Researcher: The site mixes greasy methionine, proline and aromatic side chains with backbone groups that can form hydrogen bonds, so a binder has to displace water without stranding polar atoms. The target is a bacterial VOC domain-containing protein, and the binder is a helical minibinder of 66 residues.

Target sequence: MGHPIPAGYHAITPHLVIKGAAEAIEFYKRAFGAEEVCRMPFPAEDGGVKIGHAELQIGDSRLFLADEFPSYGSVGPEGSSPVTIHLYVTDADATFDRAVEAGATVKMPLEDAFWGDRYGKLVDPFGHHWSIAEHLEDLTPE

Starting binder: SFRDEYSGLNSELAERYLDRFEEMAEELQEMAESGEADPEEIQRKHDFLQLFLWDMWRNVIKPENQ

Backbone model:
Amino acid sequence: MGHPIPAGYHAITPHLVIKGAAEAIEFYKRAFGAEEVCRMPFPAEDGGVKIGHAELQIGDSRLFLADEFPSYGSVGPEGSSPVTIHLYVTDADATFDRAVEAGATVKMPLEDAFWGDRYGKLVDPFGHHWSIAEHLEDLTPE
Amino acid sequence: SFRDEYSGLNSELAERYLDRFEEMAEELQEMAESGEADPEEIQRKHDFLQLFLWDMWRNVIKPENQ
């Protein structure tokens, strides 16, 4: 019996446009332990080759990404982004440290939050926003 | 060329996908360079080519489809 959601995917998959997608794949491998599922070439506007579609696995989730194609109206973030990708991990300190060491900028320091997570926010070198969290305890409202 | 990045695919189905993709990608580039095409039409064709790549990966290239 086939399933409407293919094995290896969930209902939501982020699809990022990134200036320098090949470099971003290496960053996500170092920072988030990403594993490359595929990388599909696309002719670049200048006669070279860029990434038209790539898929990474991070934890139990898939991430899609592609290079920018400004002549075709496909560009990544410039200075800000209206989206933050929330990433739950088993060790927030290790993940946050690896991401900063790999080149991410701290937007909010990693700390124990009032809702029971250890939580922080990063901007990756390509302008995409991430929150990193580890669930520590289920809090009961007072 | 971008086709060289797909070396190692030797099925007639893969060759048909690459031929069609290359043709459409060239058309898109010509549209964009002309300066006369509607920017939304250019974006829609680029979006279609992205879906074409996803279809090619899922139905032709993925290991379980070989």

Modeller: All structures and binding changes here are computed, not measured, and reflect how a prediction rates each variant's interface.

Researcher: Does L28F, in the binder's second helix, make a stronger binder, a weaker one, or no change?

Modeller: A much weaker one, by prediction. Leu28 rests against the target's Tyr72, and with phenylalanine there is no reliable placement of the binder. The rigid ring may be too bulky. The starting design remains the current lead.

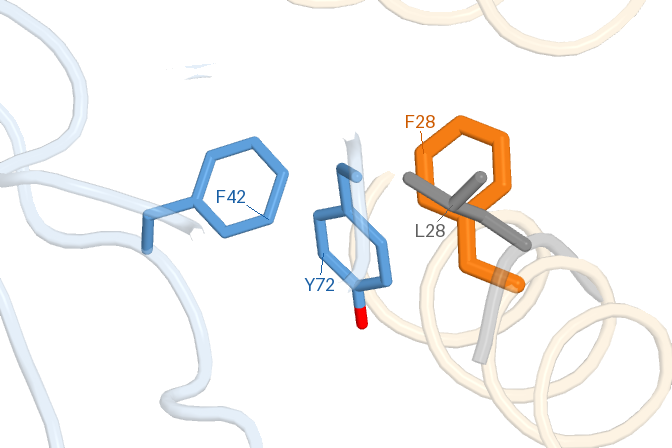
L28F is overlaid on the earlier pose, with the old side chain gray, the new one orange, and target Phe42 and Tyr72 blue. Only one of the repeated predictions is pictured each time, with dashes for its possible hydrogen bonds; the text goes by what most predictions agree on, which may be fewer bonds.

Researcher: How is binding affected by E5K, L49K, L53V and I61L together?

Modeller: Very negatively, in the prediction, with no trustworthy bound arrangement. Originally, binder Glu5 meets target Pro41 and Val49, while Leu49, Leu53 and Ile61 of the third helix cover the patch around target Met40 and Phe42. Burying lysine there could be costly, but no mutation is isolated.

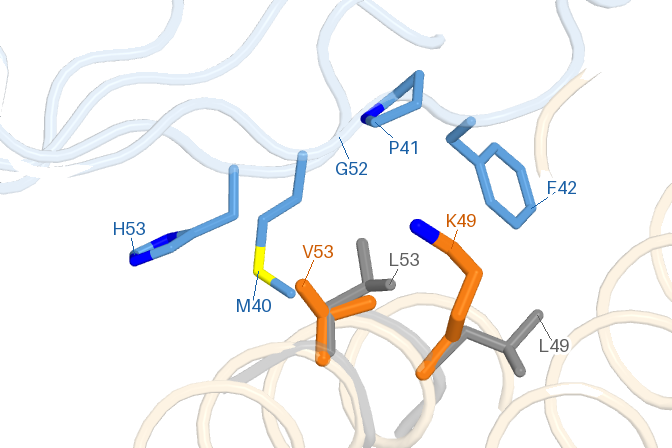
L53V and L49K appear with target Met40, Phe42, Gly52 and His53.

Researcher: What consequence does A32V, in the second helix, have for binding?

Modeller: Predicted binding becomes weaker. Valine touches target Tyr72 as alanine does, but binder Ala25, Gln29 and Gln43 lose their contacts with target Pro43, Glu45 and Gly73, respectively. The branched side chain may wedge the surfaces apart.

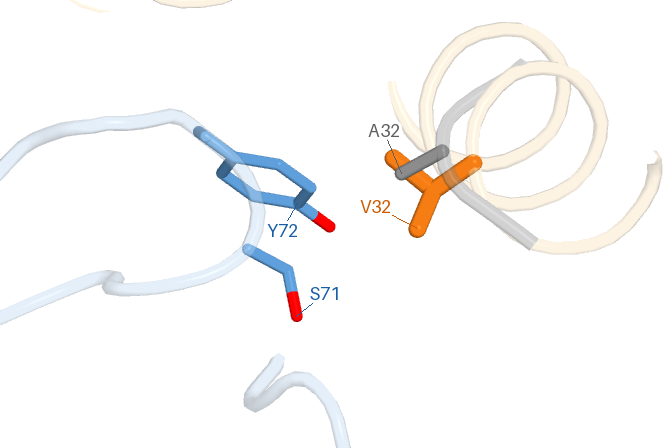
A32V is shown beside target Ser71 and Tyr72.

Researcher: Sort Q43M, H46W, Q50M and L53P, together in the third helix: stronger, weaker or unchanged?

Modeller: Far weaker, as modelled. Trp46 and Pro53 keep their predecessors' partners, but Met43 shifts from target Gly73 to Tyr72, and Met50 trades a hydrogen bond to the target's Gly52 backbone for contact with Phe42 and Phe69. The second helix loses contacts too. Proline may distort the third helix, though the blame could be shared.

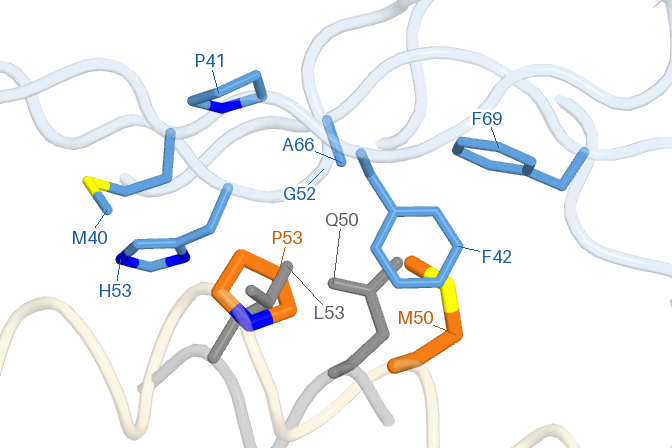
L53P and Q50M appear with target Met40, Phe42, Gly52, His53 and Phe69.

Researcher: How do S1D, A25Q, H46F and L53D affect binding?

Modeller: Negatively, the prediction says. Asp1 still only grazes target Val49, Gln25 stays against Pro43, and Phe46 adds target Ser74. Asp53, however, gives up leucine's close packing, and binder Tyr6 and Gln29 lose their hydrogen bonds to the target backbone. A charge facing the greasy patch is a plausible, unproven cause.

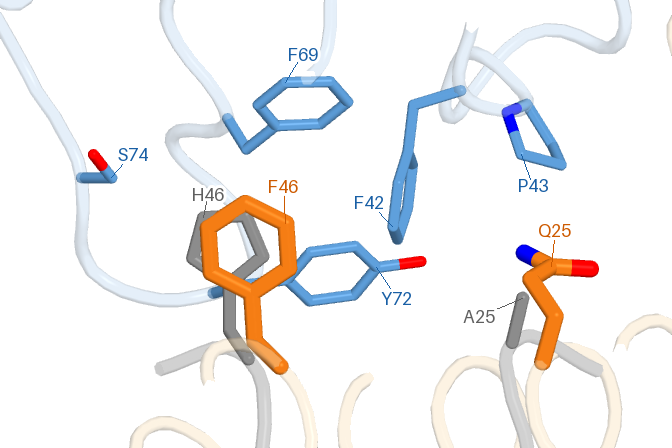
H46F and A25Q are shown with target Phe42, Pro43, Phe69, Tyr72 and Ser74.

Researcher: What does W54A, in the third helix, do to binding?

Modeller: Predicted binding becomes stronger, and this variant becomes the current lead. Both tryptophan and alanine touch target His53, so the contacts don't explain the gain. Perhaps the large ring fits awkwardly there.

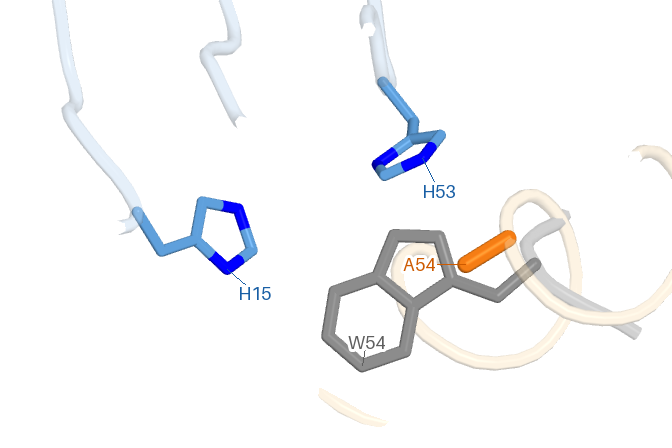
W54A is shown near target His15 and His53.

Researcher: On that background, is F2E, in the first helix, stronger, weaker or no different?

Modeller: Weaker, by prediction. Binder Phe2 lies against target Pro43 and Val49. Glutamate keeps only Pro43, and binder Glu5 also loses Val49. A carboxylate probably covers these nonpolar side chains poorly.

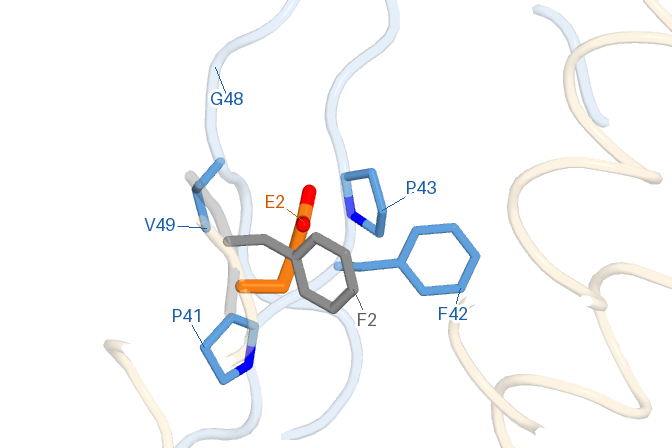
F2E appears with target Pro41, Phe42, Pro43 and Val49.

Researcher: How is binding affected by E5Q, one turn along?

Modeller: It isn't, really, in the prediction, so Glu5 stays. Glutamine meets target Pro41 and Val49 just as glutamate does, suggesting that the negative charge contributes little.

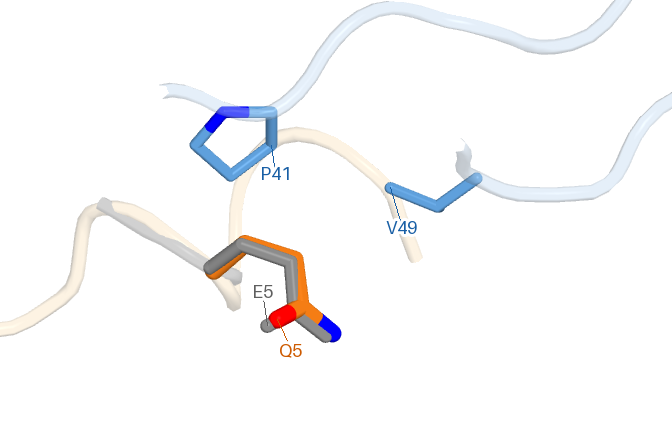
E5Q is shown beside target Pro41 and Val49.

Researcher: What consequence does A32G have?

Modeller: Modelled binding becomes weaker. Without alanine's methyl group, the position loses its hold on target Tyr72, and glycine also tends to loosen helices. Taken with valine, this suggests a space that suits a methyl group.

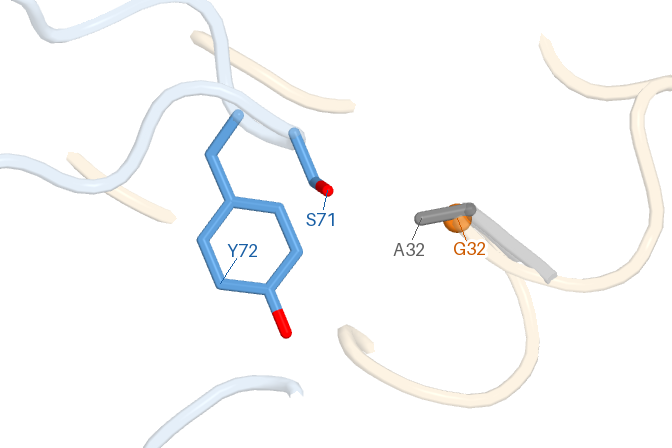
A32G appears next to target Ser71 and Tyr72.

Researcher: Which bin takes L28Q, Q29W, L53A and I61P together: stronger, weaker or unchanged?

Modeller: Much weaker, as predicted, and no dependable complex emerges. In the current lead, Leu28 meets target Tyr72, Gln29 bonds to the Glu45 backbone, Leu53 covers Met40, Gly52 and His53, and Ile61 brushes Met40. Lost nonpolar surface and a proline in a helix could both contribute.

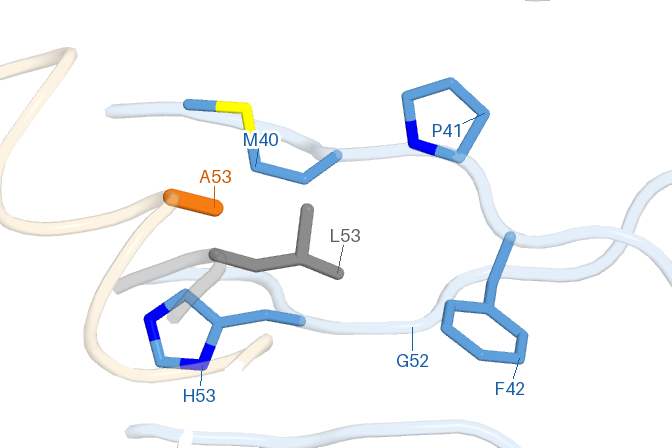
L53A is shown with target Met40, Phe42, Gly52 and His53.

Researcher: How does binding respond to F2I, Y6H, L28Q and Q43K?

Modeller: Negatively, by prediction. Ile2 meets target Pro41 instead of Pro43 and Val49. His6 keeps target Met40 but loses tyrosine's packing and hydrogen bond with Pro41. Gln28 still reaches target Tyr72, while Lys43 only skims Tyr72 and Gly73. The first helix seems less well seated, though the effects can't be separated.

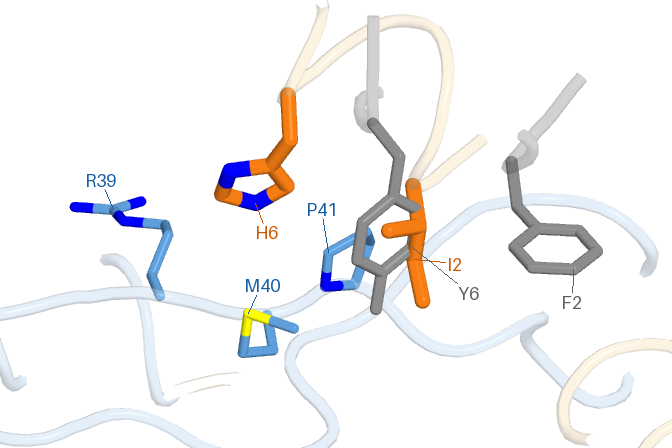
F2I and Y6H appear with target Arg39, Met40 and Pro41, the old binder overlaid on the new pose.

Researcher: What does Y6M alone do to binding?

Modeller: Predicted binding becomes far weaker. From the first helix, methionine still touches target Met40 and Pro41, but the hydrogen bond to Pro41's backbone is gone. Tyrosine's ring goes too, so this variant can't tell us which loss matters.

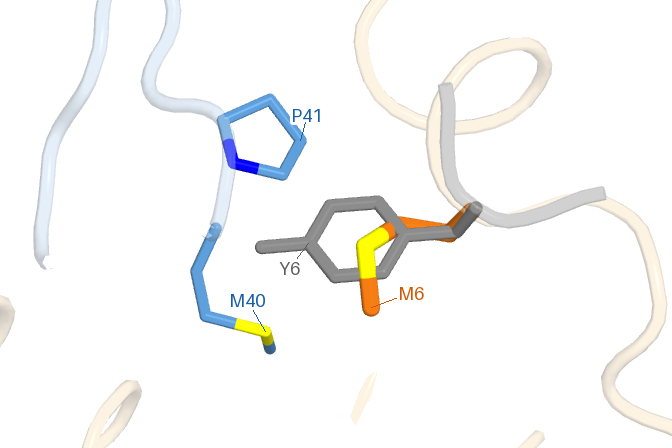
Y6M is shown against target Met40 and Pro41.

Researcher: And Y6L: stronger, weaker or no change?

Modeller: Far weaker again, as modelled. Leucine reaches the same target residues without the hydrogen bond, and binder Gln29 loses its bond to target Glu45. Being greasy is apparently not enough at position 6.

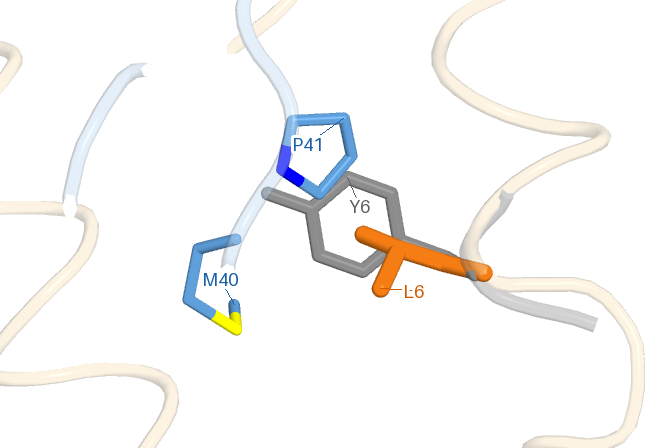
Y6L is shown against target Met40 and Pro41.

Researcher: How is binding affected by Q43K on its own, in the third helix?

Modeller: Positively, in the prediction, so it joins W54A in the current lead. Lysine lies on target Gly73 as glutamine does, leaving the gain unexplained by contacts. Its earlier appearance in a losing combination shows how a group can hide a useful mutation.

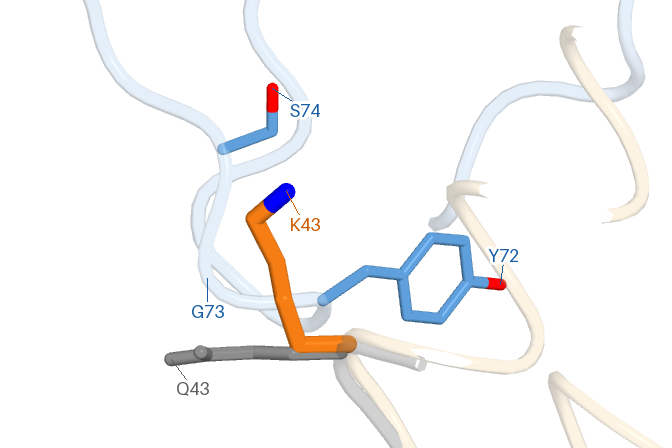
Q43K appears with target Tyr72, Gly73 and Ser74.

Researcher: What consequence does I42V have, next door?

Modeller: Essentially none is predicted, and Ile42 stays. The shorter valine still reaches target Tyr72. Binder Arg58 loses contact with target Tyr9 at no evident cost.

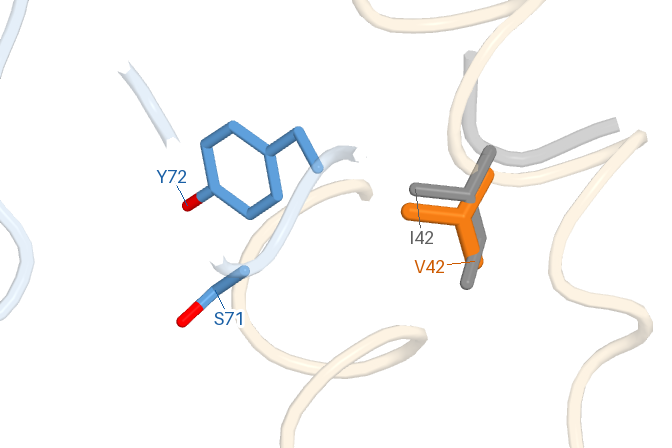
I42V is shown beside target Ser71 and Tyr72.

Researcher: Sort A25M, Q29R, H46F and E64L together: stronger, weaker or unchanged?

Modeller: Stronger, by prediction, and all four enter the current lead. Where Ala25 touches only target Pro43, Met25 also reaches Phe42 and Tyr72. Phe46 keeps histidine's partners, target Phe42, Phe69 and Tyr72, and adds Ser74. Arg29 gives up the hydrogen bond to target Glu45, and position 64 makes no lasting contact either way. Fuller packing among the target's rings is a reasonable inference, but no single mutation earns the credit.

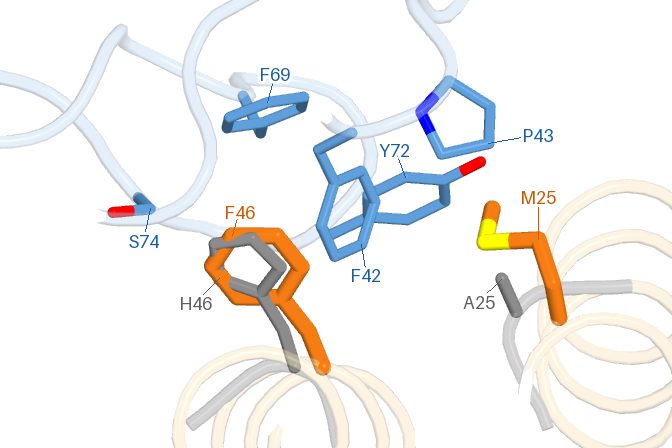
H46F and A25M appear with target Phe42, Pro43, Phe69, Tyr72 and Ser74.

Researcher: How does Y6F affect binding?

Modeller: Hardly at all, as computed, so Tyr6 stays. Phenylalanine keeps target Met40 and Pro41 while losing the hydrogen bond. Set beside methionine and leucine, albeit on an earlier background, this suggests that the ring matters more than the hydroxyl.

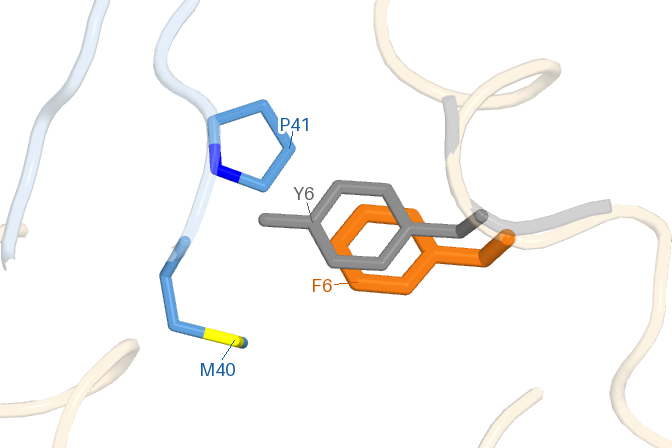
Y6F is shown against target Met40 and Pro41.

Researcher: What does D4E, in the first helix, do?

Modeller: Predicted binding is about unchanged, and Asp4 stays. Neither side chain consistently reaches the target, and the charge is the same.

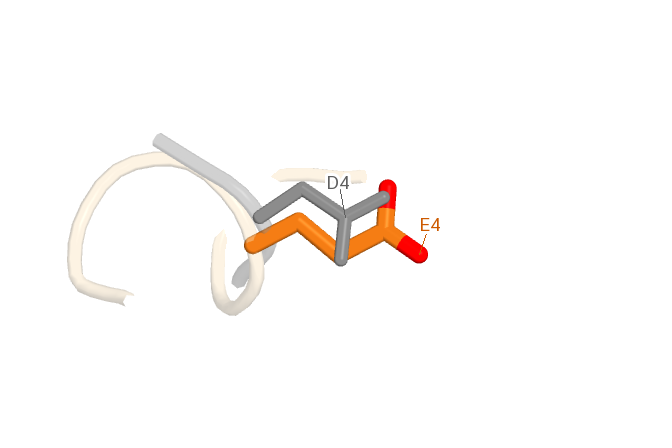
D4E is shown with no target residue near enough to draw.

Researcher: Do E5R, Y6F, L53F and M56L make a stronger binder, a weaker one, or no change?

Modeller: A much weaker one, by prediction, so the current lead stands. Arg5 loses target Pro41, which Phe6 now only grazes. Phe53 meets target Pro41 and Phe42 instead of Met40 and Phe42, and Leu56 loses methionine's contact with Met40. Since Y6F alone is tolerated, crowding by Phe53 is one possibility, but it isn't isolated.

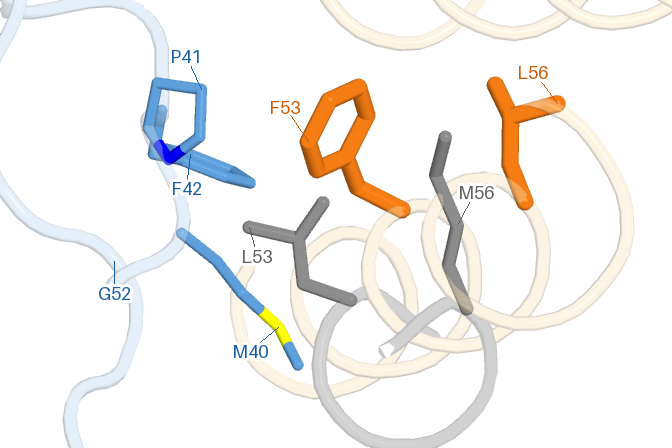
L53F and M56L appear with target Met40, Pro41, Phe42 and Gly52.

Researcher: Which design comes out best overall?

Modeller: The one carrying A25M, Q29R, Q43K, H46F, W54A and E64L. It is predicted to bind far better than the start, with a confidently modelled interface.

Final binder: SFRDEYSGLNSELAERYLDRFEEMMEELREMAESGEADPEEIKRKFDFLQLFLADMWRNVIKPLNQ

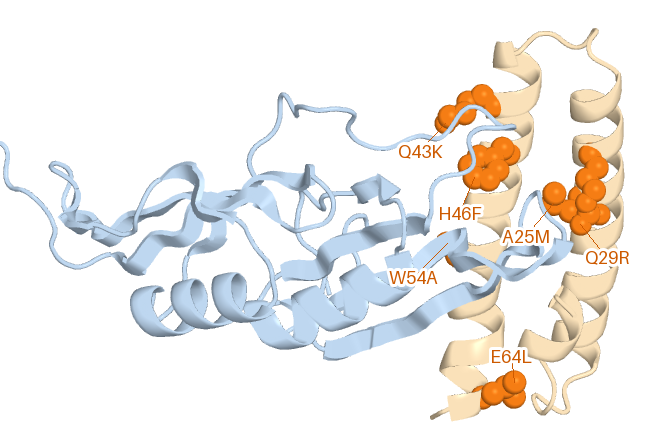
The final complex shows the target in pale blue and the binder in pale orange, with side chains changed from the start as orange spheres.

Researcher: So what does this target want from a binder?

Modeller: The predictions favor closely fitted nonpolar cover. Along the target's Met40 to Pro43 stretch, that means Phe2 and a six-membered aromatic ring at binder position 6, supported by Phe21, Leu49, Leu53, Met56, Trp57 and Ile61. Around target Phe42, Phe69 and Tyr72, they favor the combination containing binder Met25 and Phe46, with leucine at 28, alanine at 32, and isoleucine or valine at 42. They also prefer lysine at 43 and alanine at 54, while binder Gln50 supplies a hydrogen bond to the target's Gly52 backbone.

They disfavor glutamate at binder position 2, methionine or leucine at 6, phenylalanine at 28, and either growing or shrinking Ala32. Every variant replacing Leu53 also fares worse, though always alongside other mutations, so keeping that leucine is the cautious choice.